Side-chain changes in a minibinder for peptidyl-prolyl cis-trans isomerase H

The target is peptidyl-prolyl cis-trans isomerase H: MAVANSSPVNPVVFFDVSIGGQEVGRMKIELFADVVPKTAENFRQFCTGEFRKDGVPIGYKGSTFHRVIKDFMIQGGDFVNGDGTGVASIYRGPFADENFKLRHSAPGLLSMANSGPSTNGCQFFITCSKCDWLDGKHVVFGKIIDGLLVMRKIENVPTGPNNKPKLPVVISQCGEM

The starting minibinder is: MPEIEKLAERMVKEGEKYIPRFMEYHVLKASLQQYREGKLTEEELEEHYKHLVKILEKEIEDAKNQ

Modelled complex:
């Protein structure tokens, strides 16, 4: 157990995932709030649904992984448009690349999707392999700590044009542990 | 200009035309810029290109057929 004066424990969030309407399990995800607190907090609030826009909770529940590229990454978090064009954050729009201290050194790391420097929003990806050519371009902010098999099931879903899964890959439930 | 720079530039121009919102296009665009700024070596640019080229070619082809 941690010493009473130690740093706060990083948050743990979860995704329950369905593929084609069949629940395939839960991913548990540690968020590196100790390294990227602003980025981690944005993701955490979209997992819990505690952020509200016009009085309505918005976040990842019911959203999809809309792009899947085997041996590379799975991408999701566009609860705005569902197709990779949506941007939202708890900071009211795109936000800065907080830092690039963490590297894409292994599968199972969470990193912010973007459309160029400092365009972070709600979209994220999970690495399916070492992706160090992404270092310095995308902000790594978390890792899968349980349920890597679920990520592998998503990675292997058949895809059509634009790497879109042929079956819906849905975050059926999400929250903070 | 080196052959890999020409290949990367060609792919970036195609990506900008057909798939400007895809993350992979922006990754290659950034790598090319870093190379031109002296922040990546020719060998590193080639490595980045190799990771992306087949993905980008498929995405561009898909976009042309829509």
């Amino acid at each position: 157990m941690a010493v009473a004066n130690s740093s706060p424990v990083n948050p743990v969030v979860f995704f329950d995932v369905s593929i084609g309407g069949q629940e395939v399990g839960r991913m548990k995800i540690e968020l590196f709030a100790d390294v990227v607190p602003k980025t981690a907090e944005n993701f955490r609030q979209f997992c819990t649904g505690e952020f509200r826009k016009d009085g309505v909770p918005i976040g990842y529940k019911g959203s999809t992984f809309h792009r899947v590229i085997k041996d590379f990454m799975i991408q999701g978090g566009d609860f705005v448009n569902g197709d990779g064009t949506g941007v939202a954050s708890i900071y009211r729009g795109p936000f800065a690349d907080e830092n690039f201290k963490l590297r894409h050194s292994a599968p199972g790391l969470l990193s912010m999707a973007n459309s160029g420097p400092s365009t972070n929003g709600c979209q994220f990806f999970i690495t399916c392999s070492k992706c160090d050519w992404l270092d310095g371009k995308h902000v790594v902010f978390g890792k899968i700590i349980d349920g890597l098999l679920v990520m592998r099931k998503i990675e292997n879903v058949p895809t059509g044009p634009n790497n879109k899964p042929k079956l819906p890959v849905v975050i059926s439930q999400c929250g903070e542990m | 200009m080196p052959e890999i720079e020409k290949l990367a530039e060609r792919m970036v121009k195609e990506g900008e035309k057909y798939i400007p919102r895809f993350m992979e296009y922006h990754v290659l665009k950034a790598s090319l810029q870093q190379y031109r700024e002296g922040k990546l070596t020719e060998e590193e640019l080639e490595e980045h290109y190799k990771h992306l080229v087949k993905i980008l070619e498929k995405e561009i082809e898909d976009a042309k057929n829509q």

All structures and outcomes here are computed predictions, and none has been tested experimentally.

Trial 1 applies p.Arg21Trp + p.His48Phe + p.Leu52Phe to the starting design, which serves as the template, meaning the best design so far. The binder's loop residue Arg21 touches target Thr85, while its His48 and Leu52, in helix 3, rest against target Trp133. The variant ranks far worse and cannot be placed reliably. The new rings may crowd the interface, but no single change can be blamed.

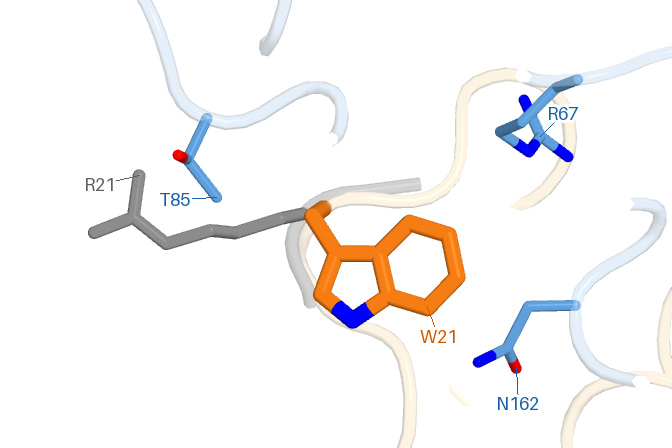
Overlay of p.Arg21Trp, with the old side chain gray, the new one orange, and target Arg67, Thr85 and Asn162 blue. These views use one predicted model apiece and draw its polar contacts as dashes; the description keeps to bonds found in a majority of the models.

Trial 2, p.Glu59Asp, shortens a helix 3 side chain that forms a salt bridge with target Arg67 and a hydrogen bond with target Asn163. It ranks far worse. The binder sits differently, and its Asp59 has no lasting partner. Aspartate keeps the charge, so reach may be the difficulty, at least in this template.

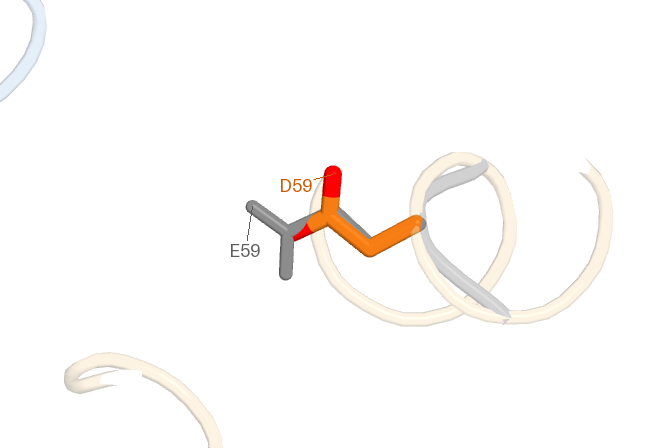
Overlay of p.Glu59Asp, with no target residue close enough to draw.

Trial 3 makes p.His51Gln in helix 3, where the histidine lies against target Trp133. The result ranks far worse. In a different binding arrangement, the glutamine touches target Pro161 and hydrogen-bonds to the backbone of target Asn162. A flexible amide may be a poor substitute for histidine's ring beside tryptophan.

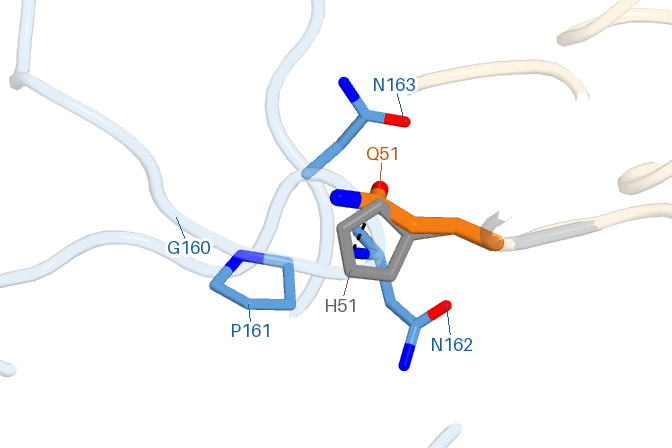
Overlay of p.His51Gln near target Pro161 and Asn162.

Trial 4 combines p.Ser31Asp + p.Asp62Tyr + p.Gln66Asn. Binder Ser31, in helix 2, hydrogen-bonds to target Lys137. Binder Asp62, in helix 3, touches target Pro161 and bonds to the backbone of target Asn162, and the binder's terminal Gln66 grazes both. This design ranks far worse, with no dependable placement. Losing the aspartate's hydrogen bond is one possible cause among several.

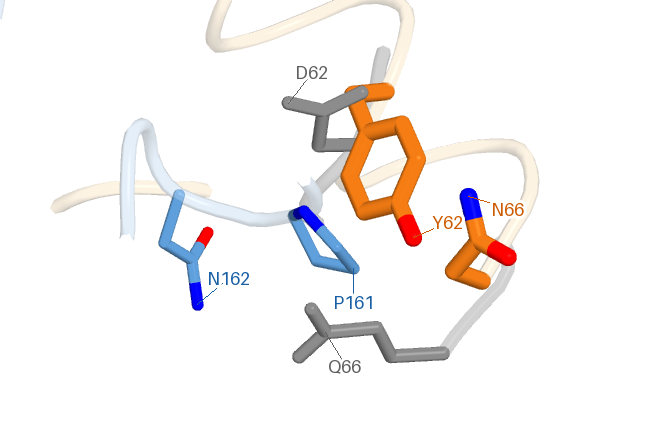
Close-up of p.Asp62Tyr + p.Gln66Asn with target Pro161 and Asn162.

Trial 5 alters helix 2 with p.Val27Ile + p.Ala30Glu + p.Ser31Lys. All three original residues contact target Lys137, and the valine also meets target Leu134. Together the changes rank far worse and leave the binder's position uncertain. Each adds bulk, so this patch may prefer small residues.

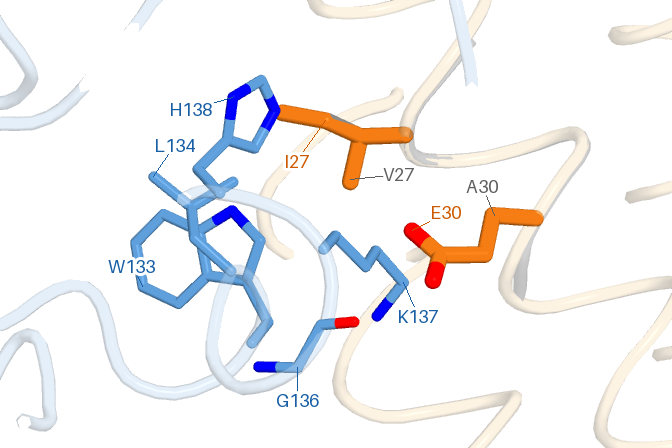
Overlay of p.Val27Ile + p.Ala30Glu near target Trp133, Leu134 and Lys137.

In trial 6, p.His48Tyr enlarges a helix 3 ring that leans on target Trp133. It ranks far worse. The tyrosine touches target Trp133 and Lys137, but the binder shifts. Its Gln34 gains a hydrogen bond to that lysine, while its Phe22, Val27 and Ala30 lose target Asn162, Leu134 and Lys137, respectively. The larger ring seems to fit at its neighbours' expense.

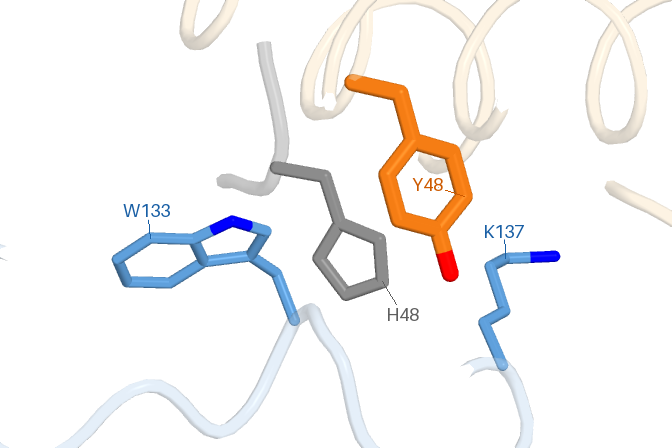
Close-up of p.His48Tyr with target Trp133 and Lys137.

Trial 7 is p.Arg21Asn + p.Ile55Arg + p.Asp62Trp. Binder Ile55, in helix 3, nestles against target Ile69 and Phe72; binder Arg21 meets target Thr85, and binder Asp62 meets target Pro161 and Asn162. The combination ranks far worse, and no trustworthy complex emerges. Placing a charge on a hydrophobic patch is a plausible cost, though it is not tested alone.

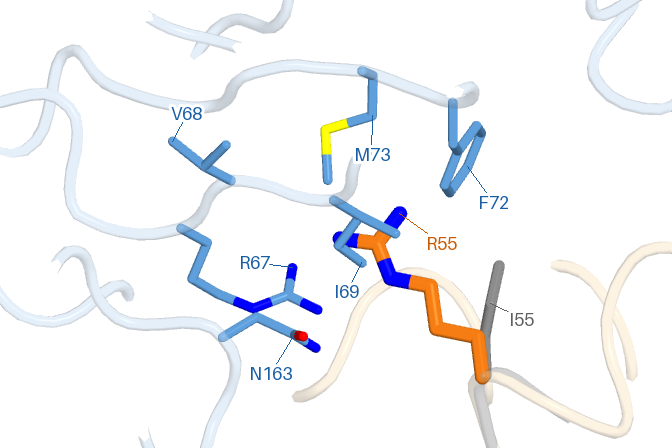
Overlay of p.Ile55Arg near target Arg67, Ile69 and Phe72.

Trial 8, p.Met23Val, replaces a helix 2 residue lodged among target Met73, Ala113, Phe125 and His138. Valine ranks far worse. Of these partners it keeps only Ala113 and His138, which suggests that a short, branched side chain cannot fill the pocket as methionine does.

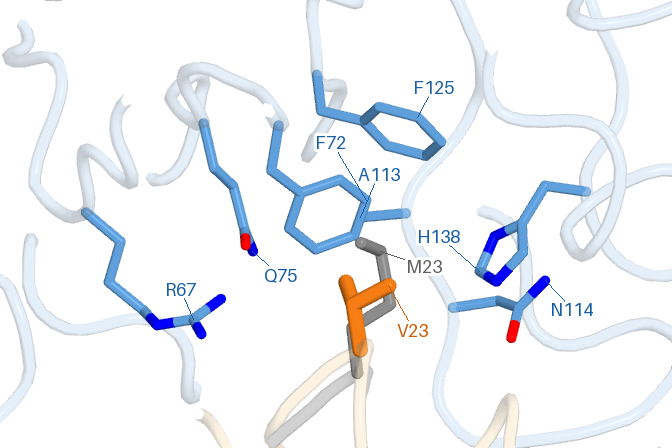
Close-up of p.Met23Val with target Ala113, Phe125 and His138.

Trial 9, p.Glu59Arg, reverses the charge facing target Arg67 and Asn163. The reversal ranks far worse and yields no reliable arrangement. It probably turns the attraction to that arginine into repulsion.

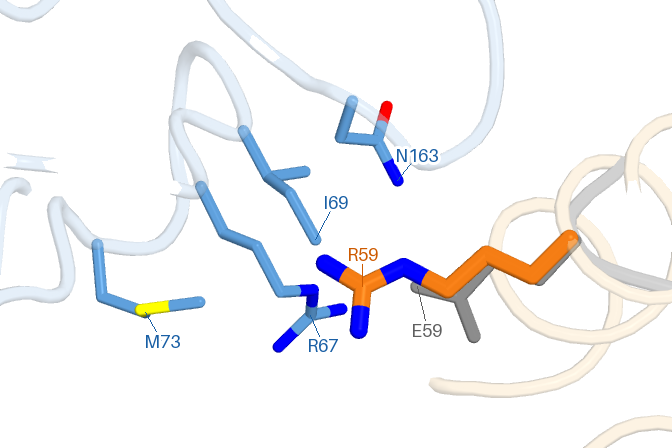
Overlay of p.Glu59Arg near target Arg67 and Asn163.

Trial 10 makes p.Asp62Leu, where the aspartate contacts target Pro161 and the backbone of target Asn162. This ranks far worse, with the binding mode unresolved. Leucine has a similar shape but no side-chain hydrogen-bonding group, so polarity likely matters here.

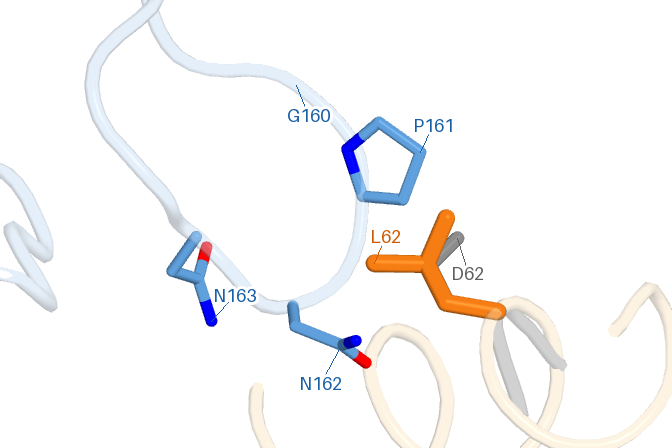
Overlay of p.Asp62Leu near target Pro161 and Asn162.

Trial 11 joins p.Met23Gln + p.Glu24Gln + p.Gln66Val. Binder Met23 fills its pocket, neighbouring Glu24 pairs with target Arg67 and touches target Phe72, and binder Gln66 brushes target Pro161 and Asn162. The variant ranks far worse and has no convincing placement. A more polar pocket residue and a lost charge could both contribute.

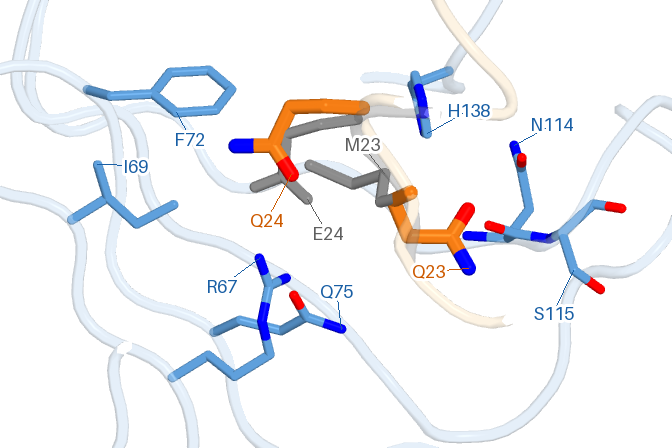
Overlay of p.Met23Gln + p.Glu24Gln near target Arg67, Phe72 and His138.

Trial 12, p.His51Phe, exchanges the ring beside target Trp133 for a nonpolar one. Phenylalanine ranks far worse, and touches target Pro161 in a rearranged complex. Taken with the glutamine result, this suggests that neither aromaticity nor polarity alone replaces histidine.

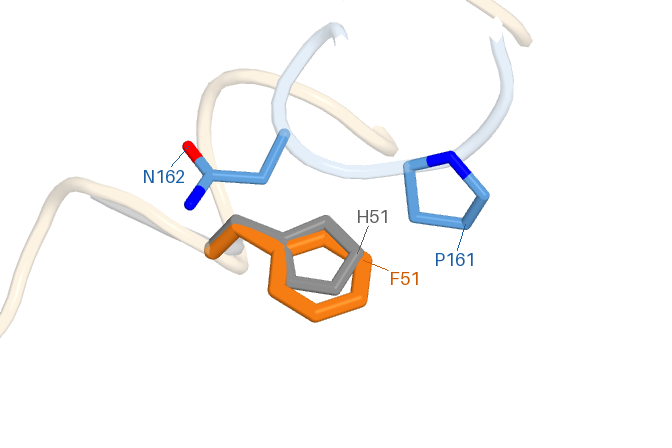
Overlay of p.His51Phe near target Pro161 and Asn162.

In trial 13, p.Leu52Glu changes another helix 3 partner of target Trp133. The design ranks far worse and cannot be positioned with confidence. Burying a carboxylate against tryptophan would mean shedding water with little in return, a likely reason.

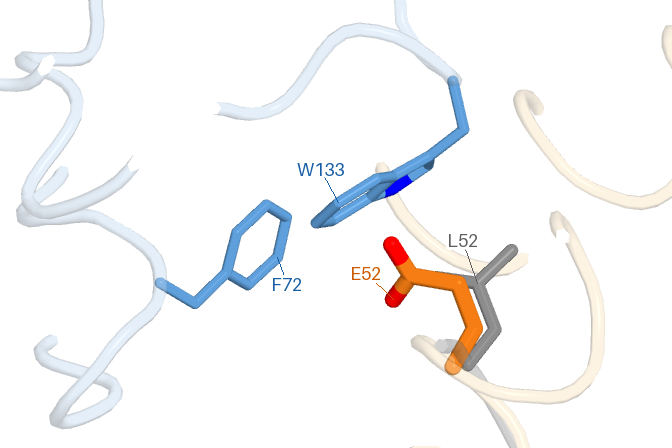
Overlay of p.Leu52Glu near target Phe72 and Trp133.

Trial 14 makes p.Gln66Arg at the binder's end, which only skims target Pro161 and Asn162. It ranks far worse. The binder adopts another arrangement, and the arginine finds no stable partner. The faint original contacts do not explain so large an effect.

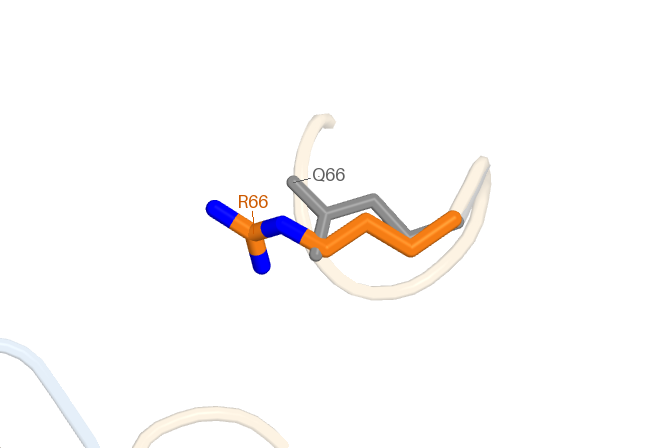
Overlay of p.Gln66Arg, with no target residue close enough to draw.

Trial 15, p.Gly15Ser, changes a helix 1 residue with no persistent target contact. The variant ranks better and becomes the template. Serine has no such contact either, so the interface offers no explanation. Glycine favours flexibility, and replacing it may steady the helix.

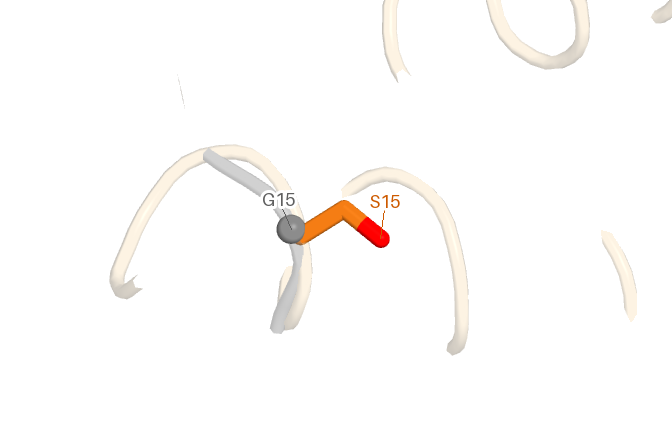
Close-up of p.Gly15Ser, with no target residue close enough to draw.

Trial 16 adds p.Glu47His in helix 3, where the glutamate lies near target Asp132, another negative charge. This ranks better and is carried forward with binder Ser15. The histidine hydrogen-bonds to that aspartate, and binder Val27 gains contact with target Trp133. Trading repulsion for a hydrogen bond probably accounts for the gain.

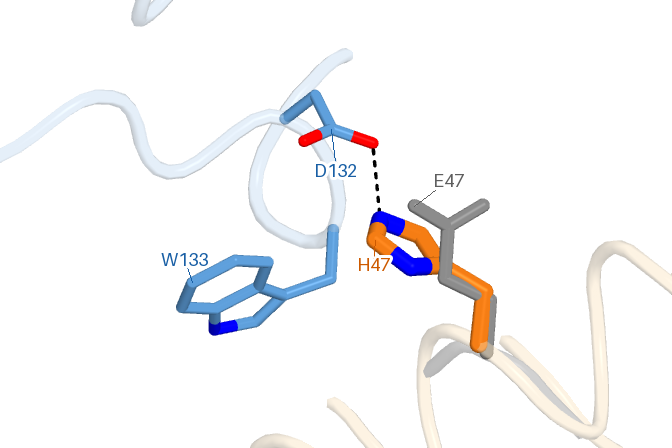
Close-up of p.Glu47His with target Asp132 and Trp133.

Trial 17 applies p.Glu59Asp to the updated template, whose glutamate forms a salt bridge with target Arg67. It ranks about the same and is not kept. The aspartate holds the bridge and adds a hydrogen bond to target Asn163, while binder His26 and Val27 lose target Gly116 and Trp133, respectively. Gains and losses may cancel. The contrast with trial 2 shows that a change's predicted effect depends on the surrounding sequence.

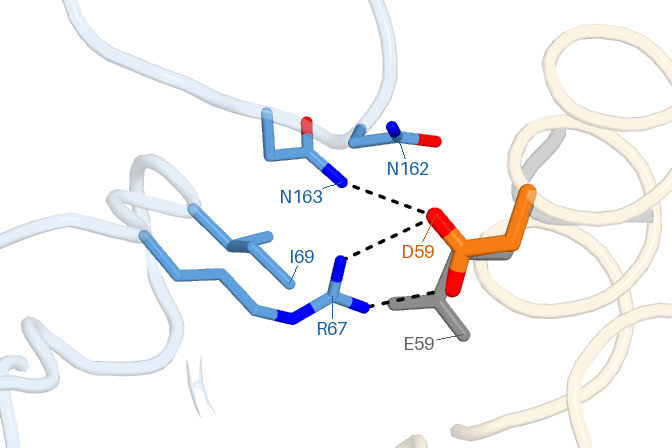
Close-up of p.Glu59Asp with target Arg67 and Asn163.

Trial 18 combines p.Phe22Met + p.Gln34Glu + p.Glu59Asp. In the template, loop residue Phe22 and helix 3 residue Glu59 both contact target Arg67, while binder Gln34, in helix 2, just reaches target Lys137. The set ranks better and becomes the template. The methionine and aspartate retain the arginine contacts, the aspartate also bonds to target Asn163, and the new glutamate forms a salt bridge with the lysine. Elsewhere, binder Lys58 gains a hydrogen bond to the backbone of target Gly160, and binder Asp62 settles against target Asn162. The added salt bridge is a plausible contributor, but the changes at 22 and 34 are never tested separately.

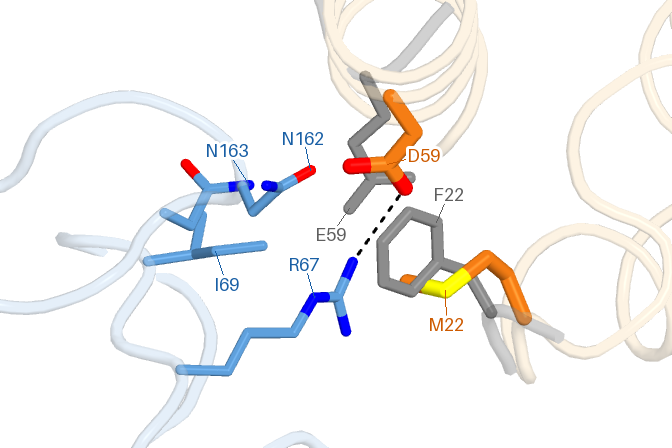
Close-up of p.Phe22Met + p.Glu59Asp with target Arg67, Ile69, Asn162 and Asn163.

The best design carries p.Gly15Ser + p.Phe22Met + p.Gln34Glu + p.Glu47His + p.Glu59Asp. It ranks far better than the start, and its interface is predicted with confidence.

Its sequence is: MPEIEKLAERMVKESEKYIPRMMEYHVLKASLQEYREGKLTEEELEHHYKHLVKILEKDIEDAKNQ

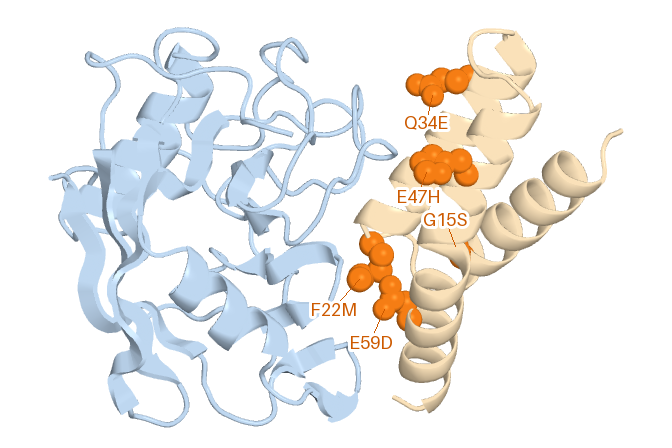
The final complex, with the target pale blue, the binder pale orange and side chains that differ from the start as orange spheres.

The predictions favour a binder that meets this target mainly through helices 2 and 3. Its hydrophobic anchors are a long Met23 in the pocket around target Phe125, Ile55 against target Ile69 and Phe72, and Leu52 against target Trp133. Histidines at binder positions 48 and 51 also flank that tryptophan and outrank every replacement tried. Compact residues at binder positions 27, 30 and 31 appear to suit the surface around target Lys137, although they are changed only in groups.

Around these anchors, the predictions favour matched polar partners: acids at binder positions 24 and 59 for target Arg67, probably an acid at 34 for target Lys137, histidine at 47 for target Asp132, and aspartate at 62 for the backbone of target Asn162. Away from the interface, serine is preferred to glycine at binder position 15. They disfavour like charges facing each other, a shorter pocket anchor, charges on hydrophobic patches, larger rings beside target Trp133, and arginine at the binder's end.